# Fitting a minibinder to an archaeal GyrI-like protein

The target, a GyrI-like domain-containing protein from Archaea: MVVDFAMKRAPKYRVASVRFMGPFNERRIRSEWEGLARWAKSKGLRTGKWFFCEDGAGPRYRFDVAIEIRGAAKSEGKVRIRTLPASPIATVTFNPDDISPRVIYHGLEDWLRGRKKDKTIKRTRAWREVYTGNPWKDSKAWSRAEIQVLVSK

The starting binder, 63 residues in three helices: MDEEEEELESQFEDLLDKDDDEFDDEDIELLQEIAAESDDDEIHRYAFSLLIHVMIKRYRRRR

Folding the sequences together gives this model.
């Protein structure tokens, strides 16, 4: 299977997000993410991409789950309305059922290292796992997982 | 690199070789420990990415 790694510019994303600290388990992550979807529906918001992300500014055990939204919304309780910034990214989109994790992990990082000739590219601690919808239930979303590593120049 | 970080890296490499259907609850806990404790930003990131994929895949298989 051939995997295409790329440099792209991710757009900004307006999201509803919930921040949480470890420890993590499947039920906790799924509950928080699907809870955001139910919250957005209760507010009459359209939803888009689903994110698991780290902005790189806090403790290494602090993460957000987030769902892209359209429509008027205000932060409420633990749900924060915010923007994931537009950014240059190193990215790969893949079907996790078809591609070994080793290929993805080593491939993206080796590919980034091979770009040393462009000395202006620096990795950040910020990154995102992105799906086009609910990967727990929607096979189309699951089959197109994306990793975005935020970079700077 | 100290001995603890070297062990975390070796453990992560071993997990990368497992088939997704071979991950049990102990492997999930270990993956979380690696992600949280590693000083290496790459291991941290990809251990969490692997964790997410494995959790979703296991859930989808049960459903």
């Amino acid at each position: 299977m051939v995997v295409d790694f790329a440099m792209k510019r991710a757009p900004k994303y307006r999201v509803a997000s919930v921040r949480f600290m470890g420890p993590f388990n499947e039920r906790r992550i799924r509950s928080e993410w699907e809870g955001l979807a139910r919250w957005a529906k209760s507010k009459g918001l359209r939803t888009g991409k689903w994110f698991f992300c780290e902005d790189g500014a806090g403790p290494r055990y602090r993460f957000d789950v987030a769902i892209e939204i359209r429509g008027a919304a205000k932060s409420e309780g633990k749900v924060r309305i915010r923007t994931l910034p537009a950014s240059p990214i190193a990215t790969v989109t893949f079907n996790p059922d078809d591609i070994s994790p080793r290929v993805i992990y080593h491939g993206l990082e080796d590919w980034l290292r091979g770009r040393k000739k462009d000395k202006t590219i620096k990795r950040t601690r910020a990154w995102r796992e992105v799906y086009t919808g609910n990967p727990w239930k929607d096979s189309k979303a699951w089959s197109r997982a994306e990793i975005q590593v935020l970079v700077s120049k | 690199m100290d001995e603890e970080e070297e062990e975390l890296e070796s453990q992560f490499e071993d997990l990368l070789d497992k088939d997704d259907d071979e991950f049990d609850d102990e492997d999930i806990e270990l993956l979380q420990e690696i992600a949280a404790e590693s000083d290496d930003d790459e291991i941290h990131r990809y251990a969490f990415s692997l964790l997410i994929h494995v959790m979703i895949k296991r859930y989808r298989r049960r459903r």

The target's site is rich in aromatics, including Phe24, Phe52, Tyr105, Trp127, Trp136 and Trp142, interspersed with charges such as Glu54, Arg102 and Glu129. The binder's third helix makes most of the contact.

All structures and binding effects here are computed rather than measured. Each candidate modifies the current lead, initially the starting binder, and its swaps carry forward only if it takes over. Swapped residues belong to the binder, and the partners they touch belong to the target.

## 1. Positions 42 and 45

Leucine goes in place of Glu42, which pairs with Arg123 but lies near Glu109, and methionine in place of Arg45, which pairs with Glu109 but lies near Arg123. This variant is predicted to gain affinity and becomes the current lead.

Leu42 meets Tyr105, Leu108 and Glu109, while Met45 rests on Trp127, Ile147 and Val149. Nonpolar packing and relief from like-charge repulsion probably outweigh the lost salt bridges.

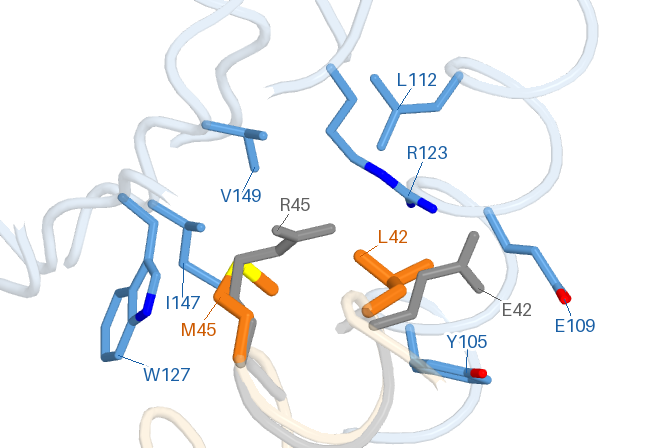
Leu42 and Met45 (orange) replace glutamate and arginine (gray) near target Tyr105, Glu109, Arg123 and Trp127 (blue). Here and below, any dashes link polar atoms that lie close in one sampled model; the text follows the consensus of the predictions, so the two can differ.

## 2. Positions 42 and 56

This candidate has isoleucine in place of Leu42, beside Tyr105, and glutamine in place of Ile56, against Pro135, Trp136 and Trp142. The pair would seem to leave predicted affinity lower. Ile42 reaches Leu112 and Gln56 hydrogen-bonds to Tyr131, but burying an amide among rings may cost more than that bond returns.

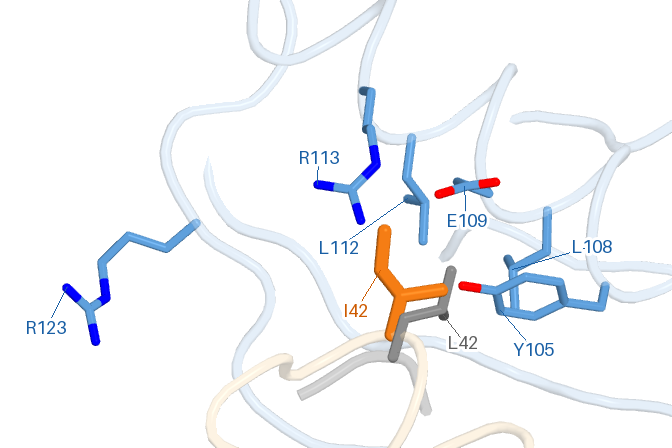
Isoleucine replaces Leu42 near target Tyr105, Leu108 and Leu112.

## 3. Positions 13, 41 and 60

Glutamine stands in place of Glu13, which pairs with Arg102, and tyrosine in place of both Asp41, beside Arg125, and Arg60, which hydrogen-bonds to Ser139. In modelled binding, this is a large step backward. Tyr41 adds Arg123 and Tyr60 adds Trp136, apparently poor compensation for the Arg102 salt bridge and Ser139 bond.

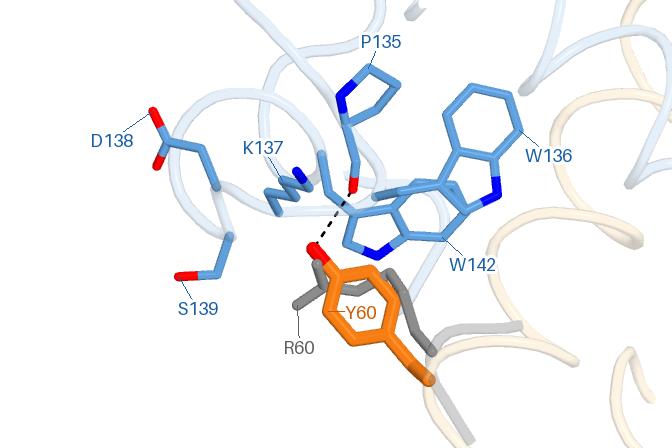
Tyrosine replaces binder Arg60 near target Trp136, Ser139 and Trp142.

## 4. Positions 35 and 63

Isoleucine goes in place of Ala35, whose backbone hydrogen-bonds to target Arg60, and methionine in place of Arg63, which has no stable partner. Computed affinity stands about level with the current lead's, and neither swap is kept. Ile35 touches Tyr61 and Met63 stays free, suggesting little net change at the periphery.

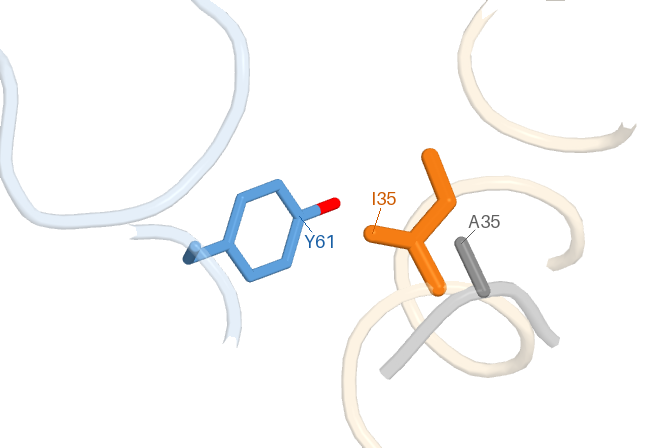
Isoleucine replaces Ala35 beside target Tyr61.

## 5. Positions 48, 55 and 57

Methionine goes in place of Phe48, among Phe24, Tyr61, Phe63 and Trp127; phenylalanine in place of Met55, against Phe24 and Trp136; and arginine in place of Lys57, beside Pro96. According to the model, binding increases, making this the current lead.

Met48 additionally reaches Phe52, Phe55 keeps most of the old contacts, and Arg57 forms a salt bridge with Asp97. A more flexible pocket filler and the charge pair could both help, though neither is tested alone.

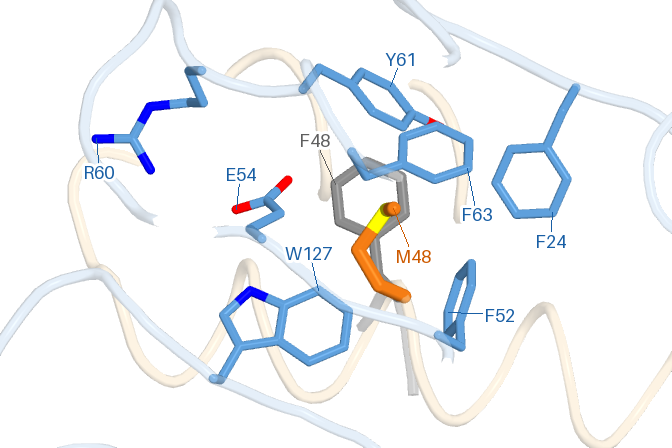
Methionine replaces Phe48 among target Phe24, Phe52, Phe63 and Trp127.

## 6. Positions 38 and 56

Here alanine is in place of Ser38, which grazes target Arg60, and tryptophan in place of Ile56, against Pro135, Trp136 and Trp142. The variant is expected to lose much affinity. Ala38's backbone bonds to target Arg60, and Trp56 extends to Arg30 and Trp33. Its bulk may shift the binder, since distant binder Glu13 loses its bonds to Arg102.

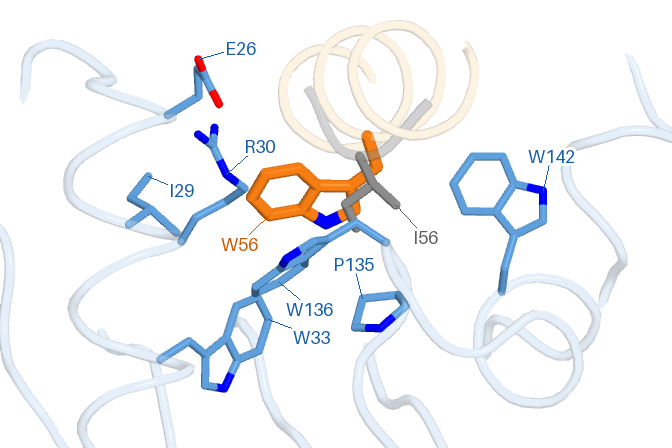
Tryptophan replaces Ile56 near target Trp33, Trp136 and Trp142.

## 7. Positions 16, 44, 51 and 57

The swaps are isoleucine in place of Leu16 (touching Pro101), valine in place of His44 (hydrogen-bonded to Glu54), phenylalanine in place of Leu51 (touching Phe24) and tyrosine in place of Arg57 (paired with Asp97). They appear to leave predicted affinity far lower. Ile16 and Phe51 retain their packing, so the lost polar links to Glu54 and Asp97 are plausible causes.

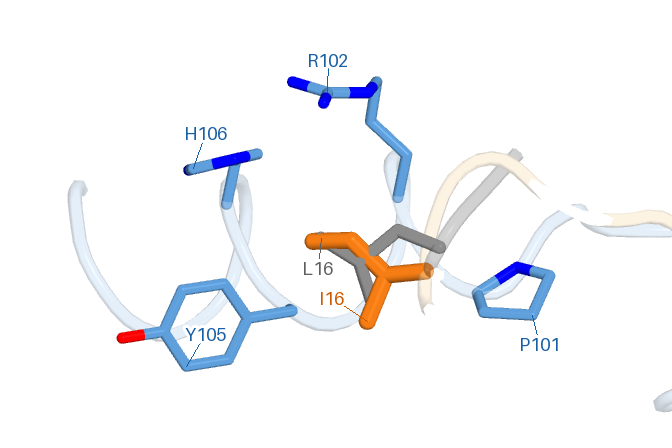
Isoleucine replaces Leu16 near target Pro101, Arg102 and Tyr105.

## 8. Positions 43, 50 and 60

Alanine goes in place of both Ile43, on Tyr105, and Arg60, bonded to Pro135 and Ser139, with arginine in place of Leu50, on Pro101. For predicted binding, this is a major setback. Both alanines largely let go of the target, and Arg50 brings charge against nonpolar Pro101, probably compounding the loss.

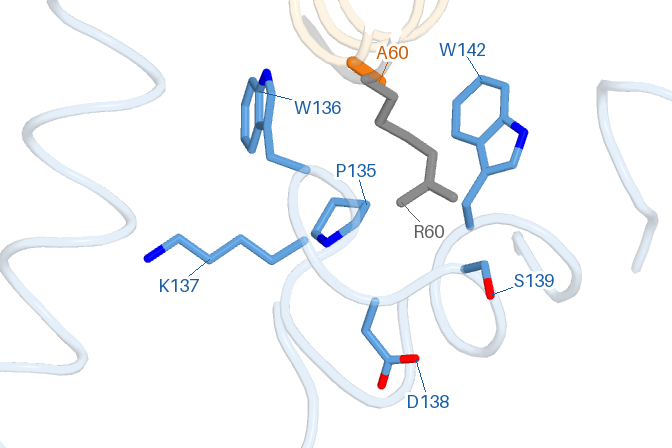
Alanine replaces binder Arg60 near target Pro135, Ser139 and Trp142.

## 9. Positions 13, 16, 59 and 60

Serine in place of Glu13 and isoleucine in place of Leu16 alter partners of Arg102. Histidine in place of Tyr59 and glutamate in place of Arg60 alter partners of Trp136. Modelled affinity stands far below the current lead's. Ile16 still packs and His59 bonds to Glu26, but Ser13 and Glu60 mostly disengage, likely loosening two separate anchors.

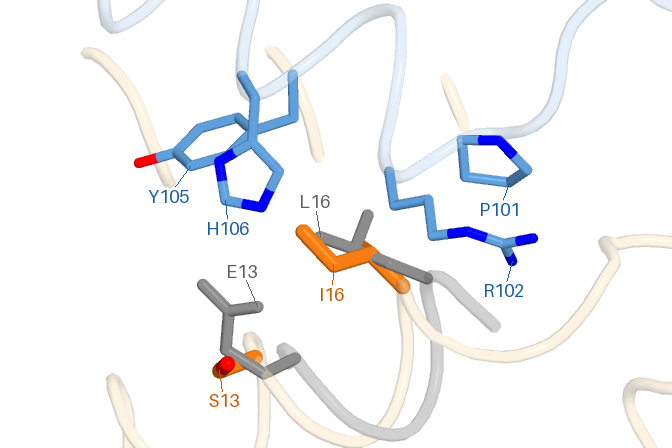
Serine and isoleucine replace Glu13 and Leu16 near target Arg102 and His106.

## 10. Positions 42, 50 and 59

This candidate puts tyrosine in place of Leu42 (touching Leu108 and Leu112), valine in place of Leu50 (on Pro101) and histidine in place of Tyr59 (on Arg30 and Trp136). The model has binding decrease sharply. Val50 holds Pro101, but Tyr42 leaves both leucines and His59 trades its partners for Glu26, so lost packing may be responsible.

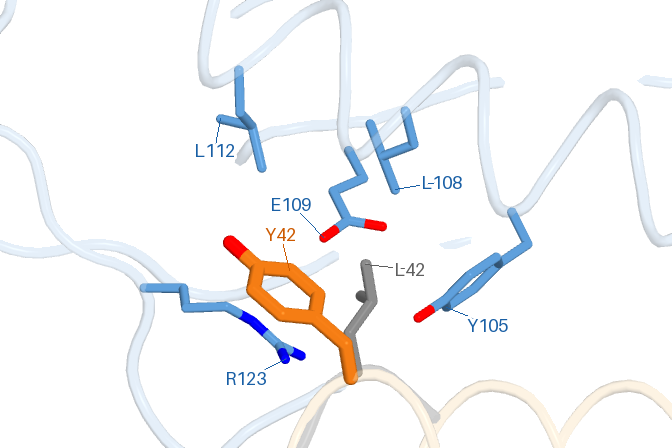
Tyrosine replaces Leu42 near target Tyr105, Leu108 and Arg123.

## 11. Positions 20, 40, 49 and 52

In the loops, proline goes in place of Asp20, near Asp97, and asparagine in place of Asp40, which skims target Arg60. Isoleucine goes in place of Ser49, hydrogen-bonded to Glu129, and lysine in place of Ile52, against Trp33 and target Phe52. The variant is predicted to gain affinity and becomes the current lead.

Pro20 rests on Pro101, removing a like-charge encounter, while Asn40 remains marginal. Ile49 packs against Trp127 and Ile147, and Lys52 bonds to Glu129 and Tyr131. These two may cooperate, with lysine satisfying the carboxylate that serine leaves behind.

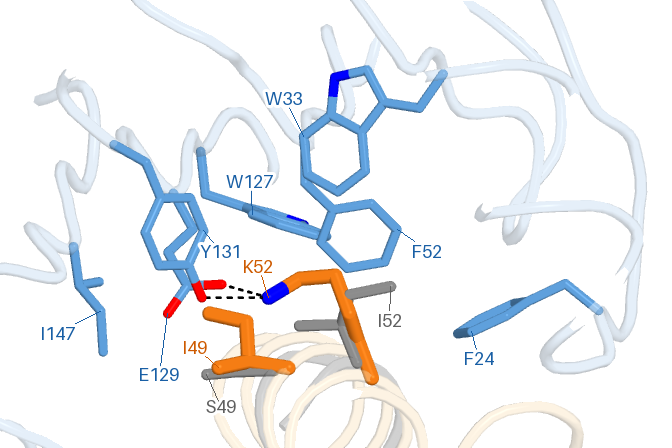
Isoleucine and lysine replace Ser49 and Ile52 near target Trp127, Glu129 and Tyr131.

## 12. Positions 20, 50, 55 and 60

Tyrosine in place of Pro20 and alanine in place of Leu50 change partners of Pro101. They come with tryptophan in place of Phe55, touching Trp136, and tyrosine in place of Arg60, bonded to Ser139. Together they seem to leave computed affinity lower. Tyr20 keeps Pro101 and Tyr60 bonds to the target backbone, but the contacts surrendered at 50, 55 and 60 perhaps matter more.

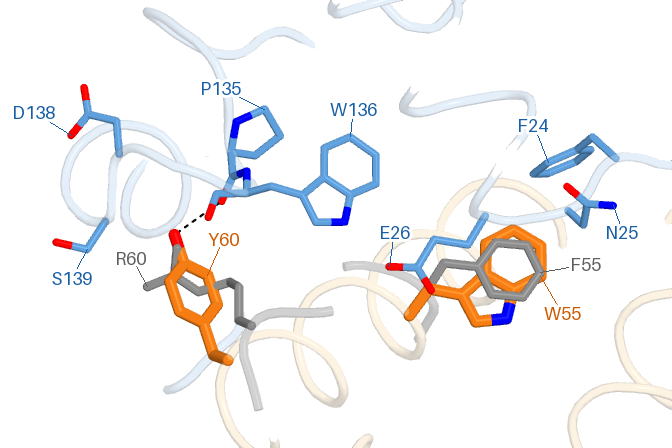
Tryptophan and tyrosine replace binder Phe55 and Arg60 near target Phe24, Trp136 and Ser139.

## 13. Positions 16, 58 and 59

Lysine goes in place of Leu16 (on Pro101), methionine in place of Arg58 (brushing Glu26) and tryptophan in place of Tyr59 (on Arg30, Trp136 and Lys137). In predicted binding, this is a step backward. Met58 has no lasting partner and Trp59 loses Lys137. Lys16 bonds to His106 but leaves Pro101, and its charge may sit poorly beside Arg102.

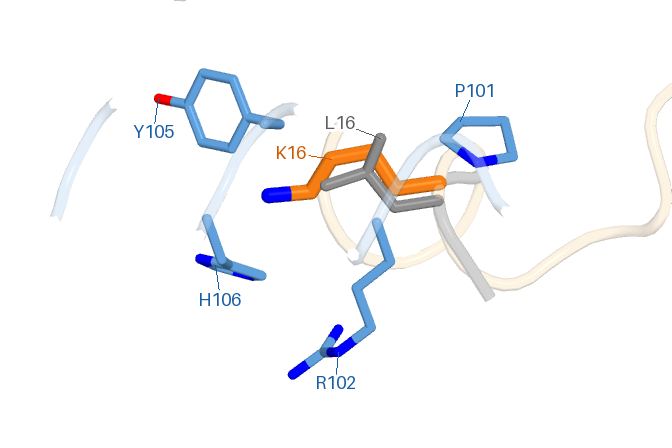
Lysine replaces Leu16 near target Pro101, Arg102 and His106.

## 14. Positions 13, 16, 35 and 48

Aspartate in place of Glu13 and lysine in place of Leu16 change partners of Arg102, while serine in place of Ala35 and arginine in place of Met48 change partners of Tyr61. Expected affinity stands far below the current lead's. Asp13 and Ser35 disengage, and Lys16 again leaves Pro101. Arg48 pairs with Glu54, yet burying its charge among aromatics may be costly.

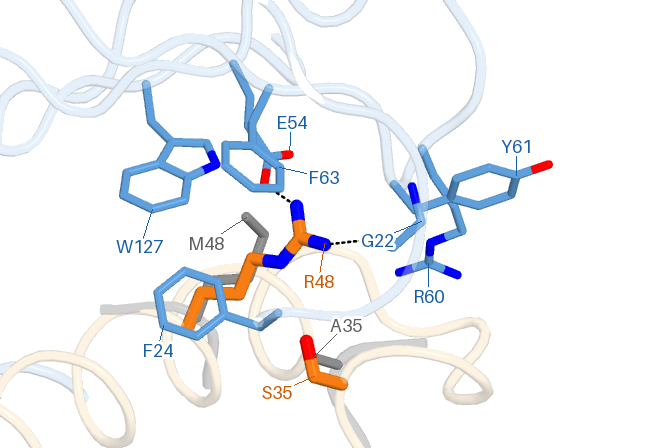
Serine and arginine replace Ala35 and Met48 near target Glu54, Tyr61 and Trp127.

## 15. Positions 15, 46, 52 and 63

The swaps are isoleucine in place of Leu15 (no stable contact), methionine in place of Tyr46 (on Pro101, Ile104, Tyr105 and Ile147), leucine in place of Lys52 (paired with Glu129) and glutamine in place of Arg63 (beside Lys137). The model leaves binding roughly unaffected, so the current lead stays.

Ile15 and Gln63 lie free, and Met46 keeps Ile104 and Tyr105. Leu52 nestles against Trp33 and Trp136, where nonpolar packing may offset the missing salt bridge.

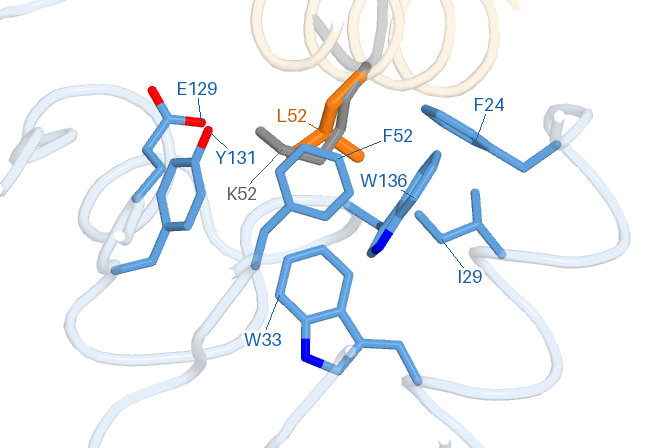
Leucine replaces Lys52 near target Trp33, Glu129 and Trp136.

## 16. Positions 13, 38, 52 and 53

Serine goes in place of Glu13, paired with Arg102, and asparagine in place of Ser38, grazing target Arg60. Arginine in place of Lys52 and tyrosine in place of His53 change residues bonded to Glu129 and Tyr131. This variant is predicted to lose considerable affinity.

Asn38's backbone bonds to target Arg60 and Arg52 keeps the salt bridge. However, Ser13 detaches, Tyr53 lacks histidine's hydrogen bonds and Arg52 misses Tyr131, which together could explain the drop.

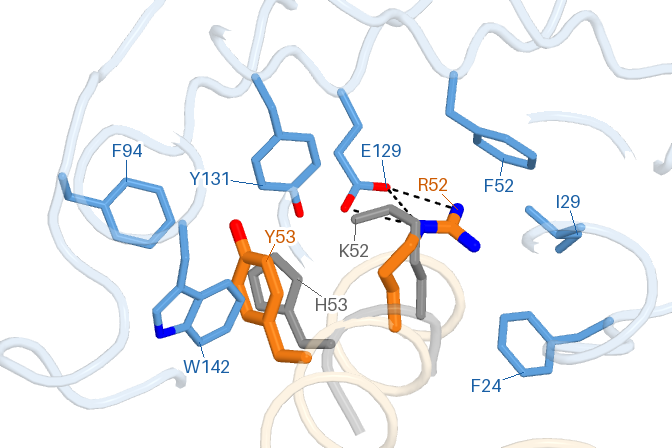
Arginine and tyrosine replace Lys52 and His53 near target Glu129, Tyr131 and Trp142.

## What this target wants

Candidate 11 is the best overall, combining its swaps with those of candidates 1 and 5, and is predicted to bind far better than the start.

Its sequence: MDEEEEELESQFEDLLDKDPDEFDDEDIELLQEIAAESDNDLIHMYAMILLKHVFIRRYRRRR

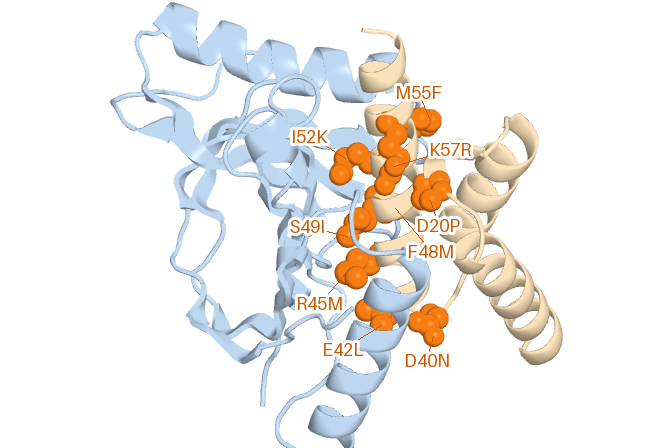
The final complex shows the target in pale blue and the binder in pale orange, with changed side chains as orange spheres.

The predictions favor a third helix with medium-sized nonpolar side chains: Leu42 against Tyr105, Met45, Met48 and Ile49 around Trp127, and Ile56 against Trp136 and Trp142. Binder Leu16, Pro20 and Leu50 cover Pro101, while aromatic Phe55 and Tyr59 meet Trp136.

They also favor polar groups with matching partners: Glu13 with Arg102, His44 with Glu54, His53 with Glu129, Arg57 with Asp97, and binder Arg60 with Ser139. Position 52 appears to accept either lysine or leucine.

Because swaps always come in groups, each preference is an inference. With that caution, the predictions argue against replacing binder Glu13 or Arg60, forcing large rings into 42 or 56, or putting positive charge at 16, 48 or 50.